Side-chain substitutions in a nanobody against a Rhizobium ArsR/SmtB family transcription factor

The site on this ArsR/SmtB family transcription factor from Rhizobium sets leucine-rich helices beside loops with exposed backbone. A binder must cover the nonpolar surface without crowding it, while leaving the polar groups it buries with hydrogen-bond partners. All structures and binding effects described here are computed, and none has been measured.

Target sequence: MDDLGRTSIQNAREITHLLKMIAHPTRVLILLLLVDEAKTVSDIQQSVGVPQAMVSQHLAQLRTANVLARRKVGRSAYYEVADPRIKPLLRLLQFPSSKRDA

Starting nanobody: EVQLVESGGGLVQAGGSLRLSCAASGRTDGILWMGWFRQAPGKERTFVARIIVFVDDIYYADSVKGRFTISRDNAKNTVYLQMNSLKPEDTAIYYCAALVLGVGLVTKMYWGQGTQVTVSS

The two are predicted to dock like this:
Amino acid sequence: MDDLGRTSIQNAREITHLLKMIAHPTRVLILLLLVDEAKTVSDIQQSVGVPQAMVSQHLAQLRTANVLARRKVGRSAYYEVADPRIKPLLRLLQFPSSKRDA
Amino acid sequence: EVQLVESGGGLVQAGGSLRLSCAASGRTDGILWMGWFRQAPGKERTFVARIIVFVDDIYYADSVKGRFTISRDNAKNTVYLQMNSLKPEDTAIYYCAALVLGVGLVTKMYWGQGTQVTVSS
């Protein structure tokens, strides 16, 4: 029987690892591109503006960390967000300041 | 919707310099990066440089590294491309581009109309 303190420490460890994995401007861009739609490496590269090899390295690391999943459709490999915490986290980018009101 | 307007193109002799400007207007608070692409006659549009505006992370295509410098004026939502040591192979239409985060975390790429750069030998 786990107590609340042990569960909170486990969650803190998992959140720390997630934050470390995504604390890179190129990875933030990749996650924003994938939050609503799976895309190929070529599609991601065109929107991120760095060489495909750099994009592929970021994607592989994010996949290994289970932040992204990779699936094949025919001959194409698509990446998509797998961690359900990513979309809520990215919505913080649109959280207004106390005076941003339209 | 974001509008991008380039300026600063023209004719210059090889070895010369030009400075391009791209001003963004409209709903600019969602801009994630701004940058430049170019299209030479008979070829596909290719990447030149971009700056990620929320951390000032800059990336250049290998063909322009050391000769071109991208910079940004945060207050004006304007990016600049300083092009030095120009070569005839830099002749192209230069397009400003921006990746913009919209409502609902939808991203969209916007393009300017382009400005001609011609480098004579």

Numbering runs sequentially along each chain and follows no antibody scheme. At the start, the nanobody's CDR1 lies against target L29, L32 and S47, CDR2 covers target P25 and the V48–P51 loop, and CDR3 reaches target L33 and residues from L90 to Q94. Every substitution is in the nanobody, and each mutant is built on and compared with the running best, initially the starting design.

The first mutant combines W33S in CDR1 with D57E in CDR2, and predicted affinity falls. Binder W33 rests against target L29 and S47 and hydrogen-bonds to the S47 backbone, whereas serine makes no lasting contact. Binder E57 only grazes target P25, against which aspartate sits. Serine is probably too short for its site, although the two effects cannot be separated.

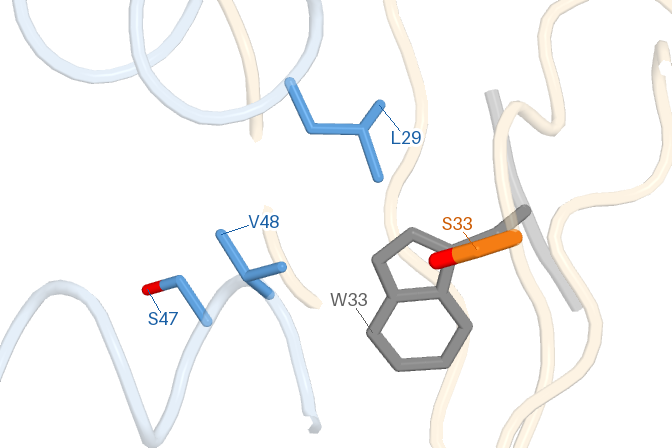
W33S near target L29, S47 and V48, with the old side chain gray, the new one orange and target residues blue, as in all close-ups. The close-ups each come from a single predicted structure, whose polar contacts are dashed; some don't hold up in repeat predictions, and the text doesn't count them.

With L99Y in CDR3, predicted binding is greatly reduced. Leucine makes a nonpolar contact with target L33, but the mutant cannot be placed reliably on the target. The larger, rigid ring may be hard to accommodate among these neighbors.

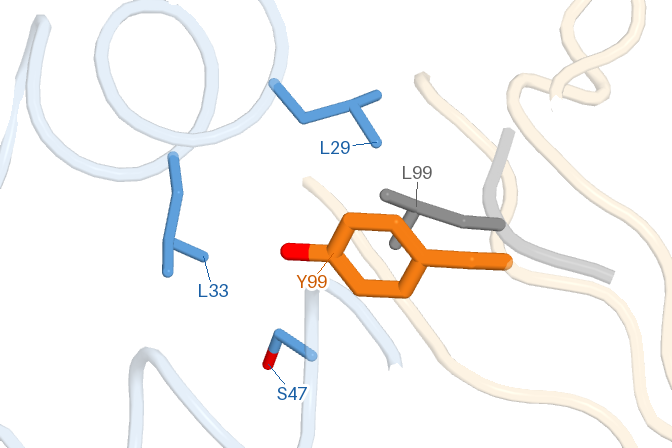
L99Y with target L29, L33 and S47.

Predicted affinity falls sharply for D57N, L99E and T107S together. The original residues touch target P25, L33 and, lightly, L32 and L33, respectively; the mutant has no dependable binding geometry. Burying a glutamate against leucine is a plausible cost, but is not tested alone.

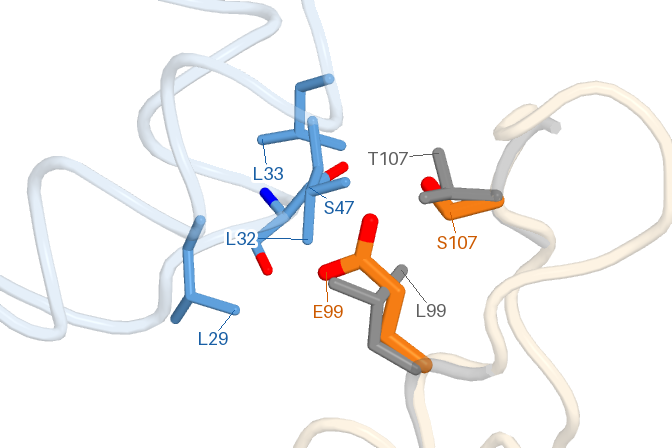
L99E and T107S, overlaid on the earlier design's pose, with target L29, L32, L33 and S47.

Pairing D29W in CDR1 with L101F in CDR3 greatly reduces predicted binding. Binder D29 has no persistent target contact, and binder L101 lies against target L32. Both positions gain aromatic bulk, but the modelled complex is too uncertain to show whether either ring is at fault.

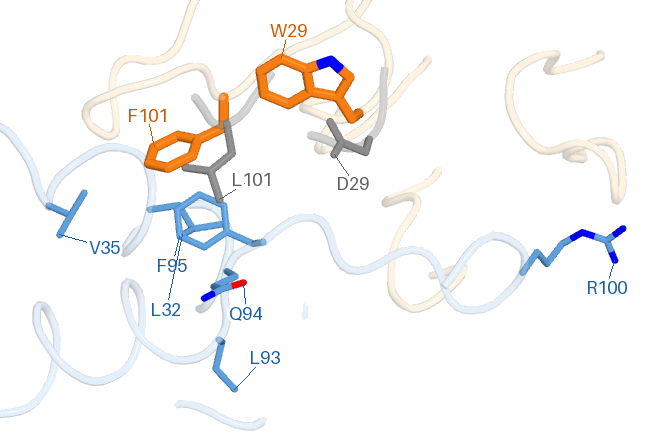
L101F and D29W with target L32, V35, Q94, F95 and R100.

For R50A in CDR2, predicted affinity rises. Arginine hydrogen-bonds to the backbone of target V48, while alanine sits against G49. Binder W33 takes up the bond to V48 and also meets G49, and framework F47 reaches target V50, although binder I52 and D57 lose contact with target P25. Removing the long, charged side chain seems to let the target loop settle closer. This mutant becomes the running best.

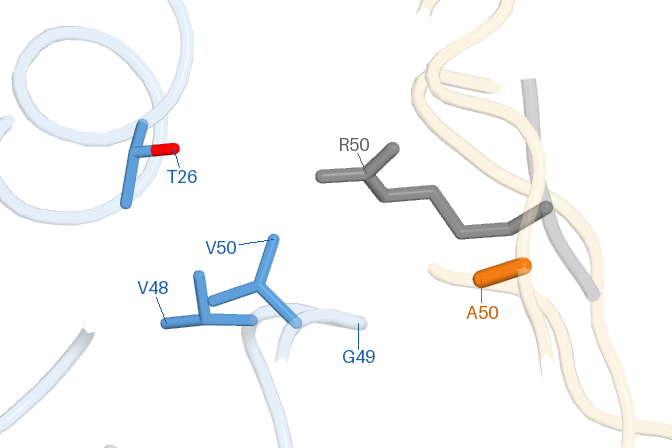
R50A with target T26, V48, G49 and V50.

The CDR3 pair G104Q and T107V brings a large fall in predicted affinity. Binder G104 skims target D36 and R91, and T107 rests on target L32; no trustworthy arrangement emerges for their replacements. Valine preserves threonine's shape but lacks its hydroxyl, and glutamine restricts the backbone more than glycine, so either could disturb the loop.

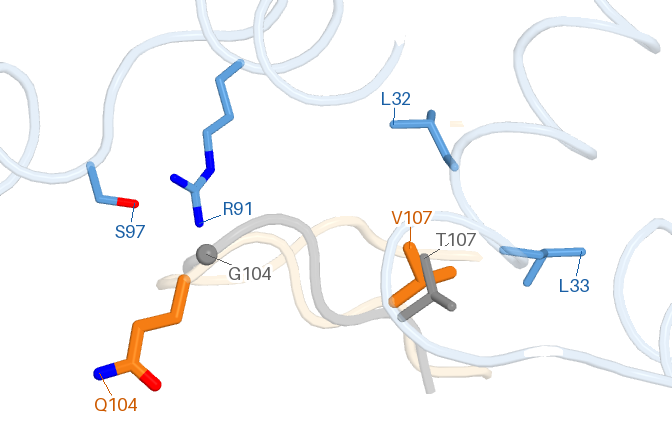
T107V and G104Q with target L32, L33, R91 and S97.

When I52R in CDR2 accompanies M109T in CDR3, predicted binding is much reduced. Binder I52 contacts target L29 and M109 contacts target S47, but the mutant's position is unresolved. A charge beside leucine and a shorter reach toward S47 are both possible causes.

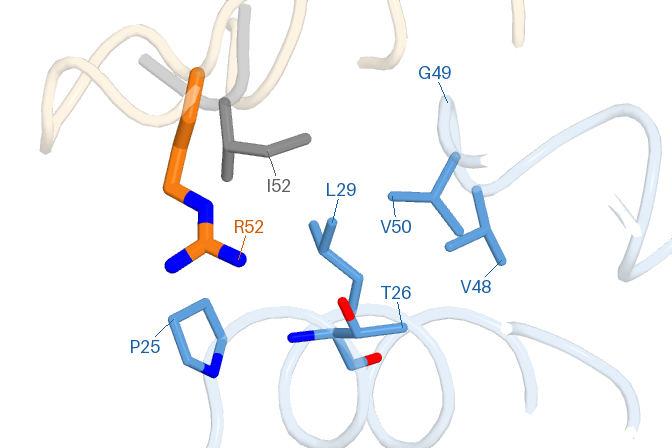
I52R, overlaid on the earlier design's pose, with target P25, T26, L29 and V48.

A mutant carrying F54I, L101Y and L105M shows a steep fall in predicted affinity. In the running best, binder F54 covers target P25 and L29, L101 brushes target L32, and L105 nestles among target V35, L90, R91 and Q94. The mutant yields no reliable complex. The replacements remain largely nonpolar, which suggests that shape matters as well as hydrophobicity.

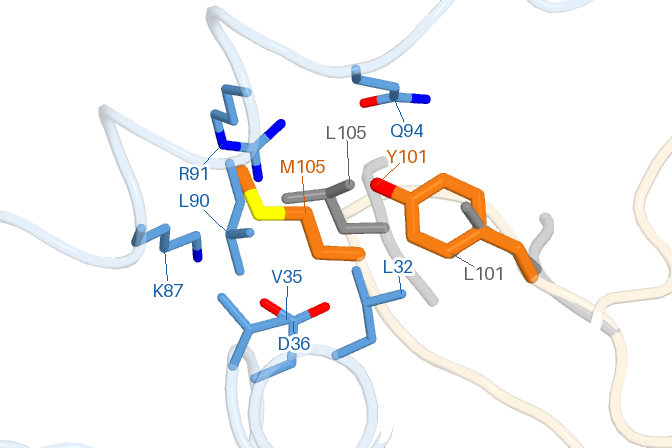
L105M and L101Y, overlaid on the earlier design's pose, with target L32, V35, L90, R91 and Q94.

L101I, G104L and L105D together greatly reduce predicted binding, and the docking is again uncertain. Binder L101 and G104 touch the target only lightly, while L105 has the broader contact. Aspartate might pair with target R91, but would probably be poorly solvated beside V35 and L90. Its effect cannot be separated from those of the other substitutions.

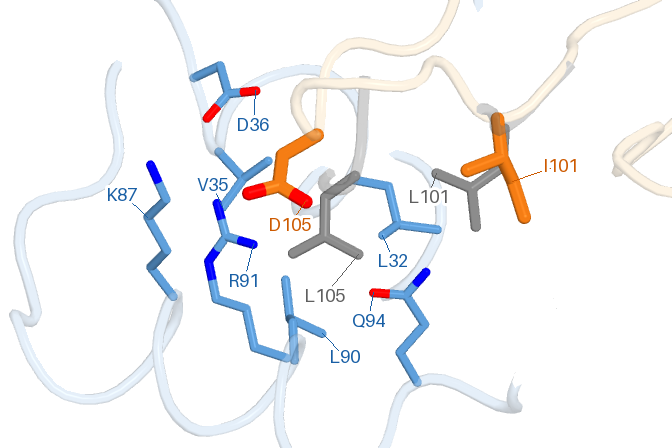
L105D and L101I, overlaid on the earlier design's pose, with target L32, V35, L90, R91 and Q94.

With W33T alone, predicted affinity falls. Threonine retains contact with target L29 and V48, including the hydrogen bond to the V48 backbone, but gives up tryptophan's contacts with S47 and G49 and its bond to the S47 backbone. Binder F47 also leaves target V50. Like serine, threonine appears too short to span this loop.

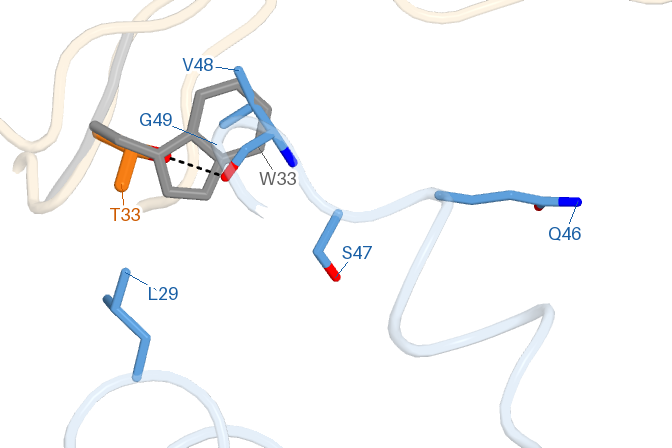
W33T with target L29, S47, V48 and G49.

Predicted binding is improved by V53T and Y59N, both in CDR2. Neither valine nor threonine at binder position 53 holds a target contact. Binder N59 keeps tyrosine's contacts with target V50 and P51 but not M54, and binder I52 regains target P25. CDR2 may sit better with a smaller residue at 59, though the contacts do not clearly explain the gain. Both substitutions enter the running best.

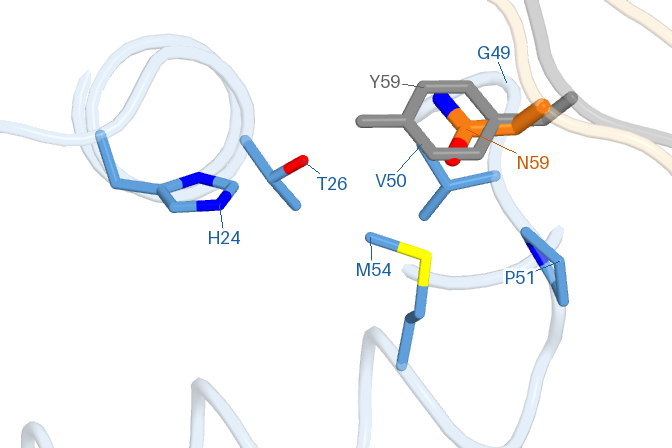
Y59N with target T26, G49, V50, P51 and M54.

Combining L99Y, G102V and M109Q in CDR3 reduces predicted binding. Here tyrosine does find a place, touching target L29 and L33 and hydrogen-bonding to the L33 backbone. Binder Q109 adds hydrogen bonds to target S47 and the Q46 backbone, and binder L101 reaches target F95. However, V102 loses glycine's backbone bond to target Q94, binder L105 leaves Q94, and binder L32 leaves target L32. These losses may outweigh the new bonds.

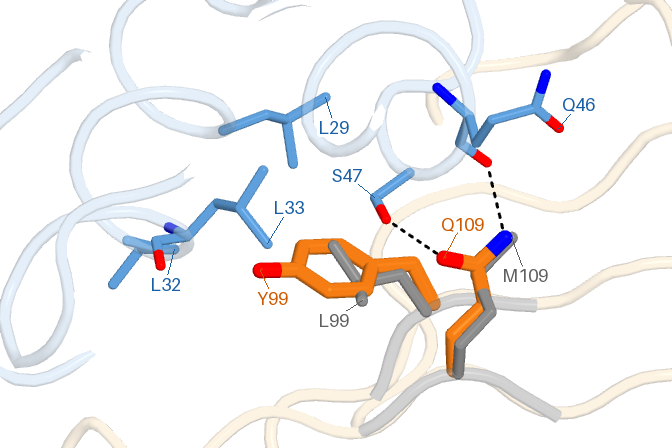
L99Y and M109Q with target L29, L32, L33, Q46 and S47.

A50V causes a large fall in predicted affinity. Valine touches target G49 just as alanine does, so the contacts offer no explanation. Since even arginine can occupy this position, the difficulty may be valine's branching close to the backbone, which could hold the target loop away.

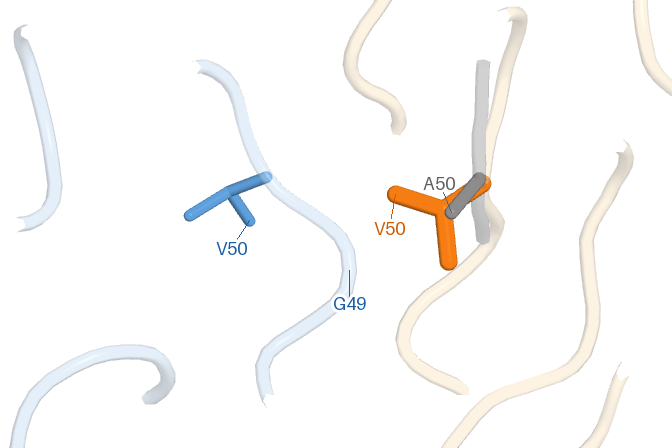
A50V with target G49 and V50.

For L32I in CDR1 with V103A and G104T in CDR3, predicted binding is strongly reduced. Isoleucine keeps leucine's contact with target L29 but loses target L32, which binder L101 now meets. The A103 backbone gains a hydrogen bond to target Q94, T104 only skirts target D36, and binder N59 loses target P51. Poorer fit at position 32 or lost flexibility at 104 could be responsible.

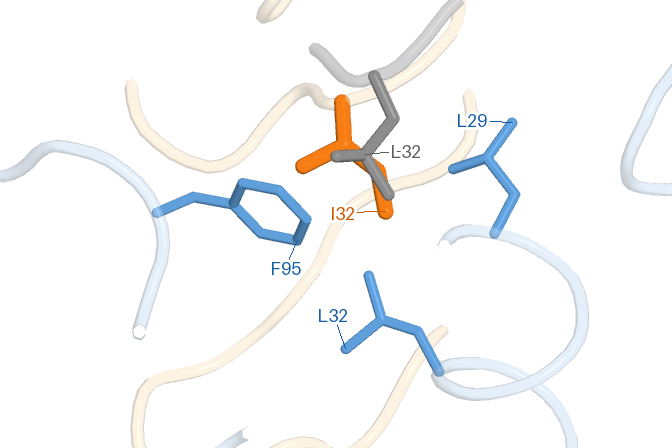
L32I with target L29, L32 and F95.

With W33Q, L101R and M109Q together, predicted affinity rises. The nanobody shifts on the target. Binder Q33 stays against target L29 and hydrogen-bonds to the backbone of S47 and G49, where tryptophan bonds to S47 and V48. Binder Q109 adds bonds to the backbone of target Q46 and S47. Whereas L101 hardly reaches target L32, R101 lies along L32, P96 and S97, hydrogen-bonds to the F95 backbone, and pairs its own backbone with that of S98.

Elsewhere, binder R27 forms a salt bridge with target D101 and bonds to the K99 backbone, and binder L32 meets target P96. Binder F54, N59 and L105 lose target P25, P51 and L90, respectively. Long polar side chains appear to suit the exposed backbone, though no single substitution can be credited. All three pass into the running best.

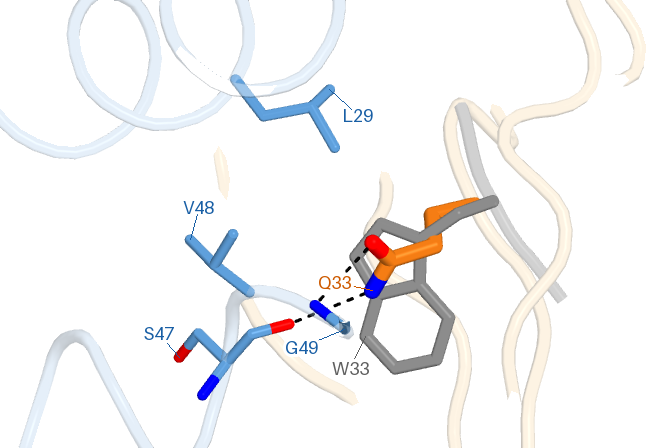
W33Q with target L29, S47, V48 and G49.

After D57A, predicted binding is essentially unchanged. Aspartate touches target P25 and alanine does not, suggesting that this contact contributes little. The running best keeps D57.

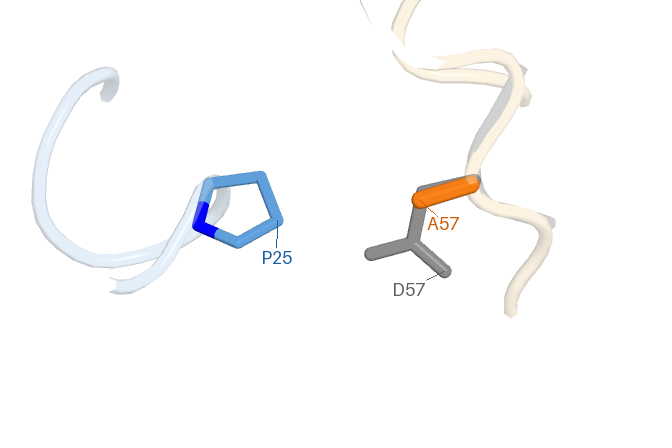
D57A with target P25.

V103A leaves predicted affinity about the same. Valine contacts target S98 and R100, while alanine retains only R100. Binder D29 gains a hydrogen bond to target S98, and framework W111 loses target Q46. These changes may offset each other, and the running best keeps V103.

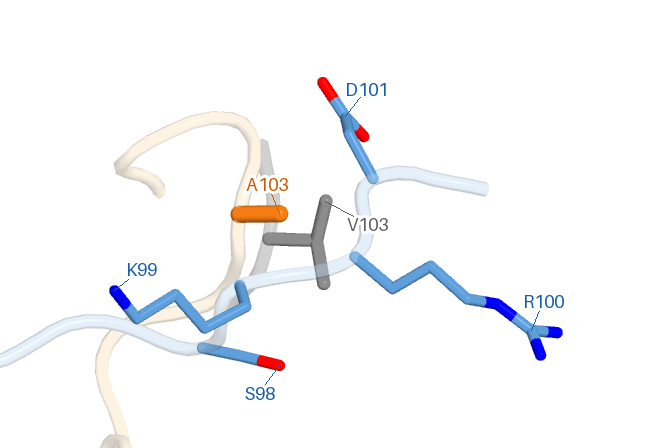
V103A with target S98, K99, R100 and D101.

The best design overall carries W33Q, R50A, V53T, Y59N, L101R and M109Q. Its predicted binding is greatly improved over the start, and its interface is modelled with confidence.

Final nanobody: EVQLVESGGGLVQAGGSLRLSCAASGRTDGILQMGWFRQAPGKERTFVAAIITFVDDINYADSVKGRFTISRDNAKNTVYLQMNSLKPEDTAIYYCAALVRGVGLVTKQYWGQGTQVTVSS

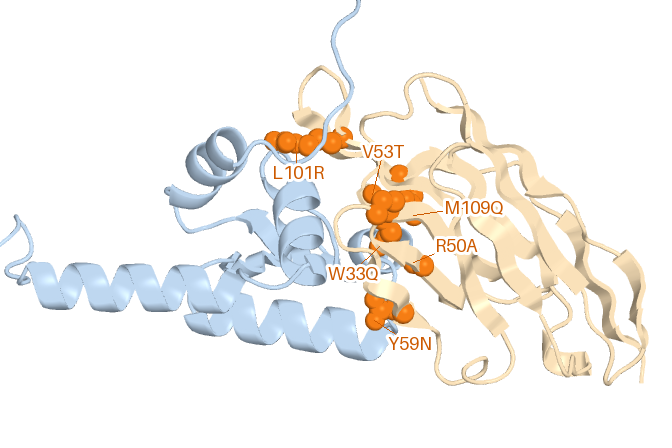
The whole final complex, with the target pale blue, the nanobody pale orange and side chains that differ from the start as orange spheres.

On the helical face formed by target P25, L29, L32 and L33, the predictions favor nonpolar cover, supplied by binder L32, I52, F54, V55 and L99 together with T107. Along target Q46–G49, they favor hydrogen-bond donors long enough to reach the backbone, as binder Q33 and Q109 are, with a small alanine at binder position 50 and F47 and N59 against target V50. At the target's F95–D101 tail, the favored design uses binder R101 and R27 to combine backbone hydrogen bonds with a salt bridge. Support for the glutamines and R101 comes from their combination. Binder positions 57 and 103 each tolerate alanine.

The predictions disfavor valine at binder position 50, tyrosine at 99 and short side chains at 33. With less certainty, because the substitutions come in groups, they also argue against charges facing the target's leucines, aromatic rings at binder position 101, and replacement of the CDR3 glycines at 102 and 104.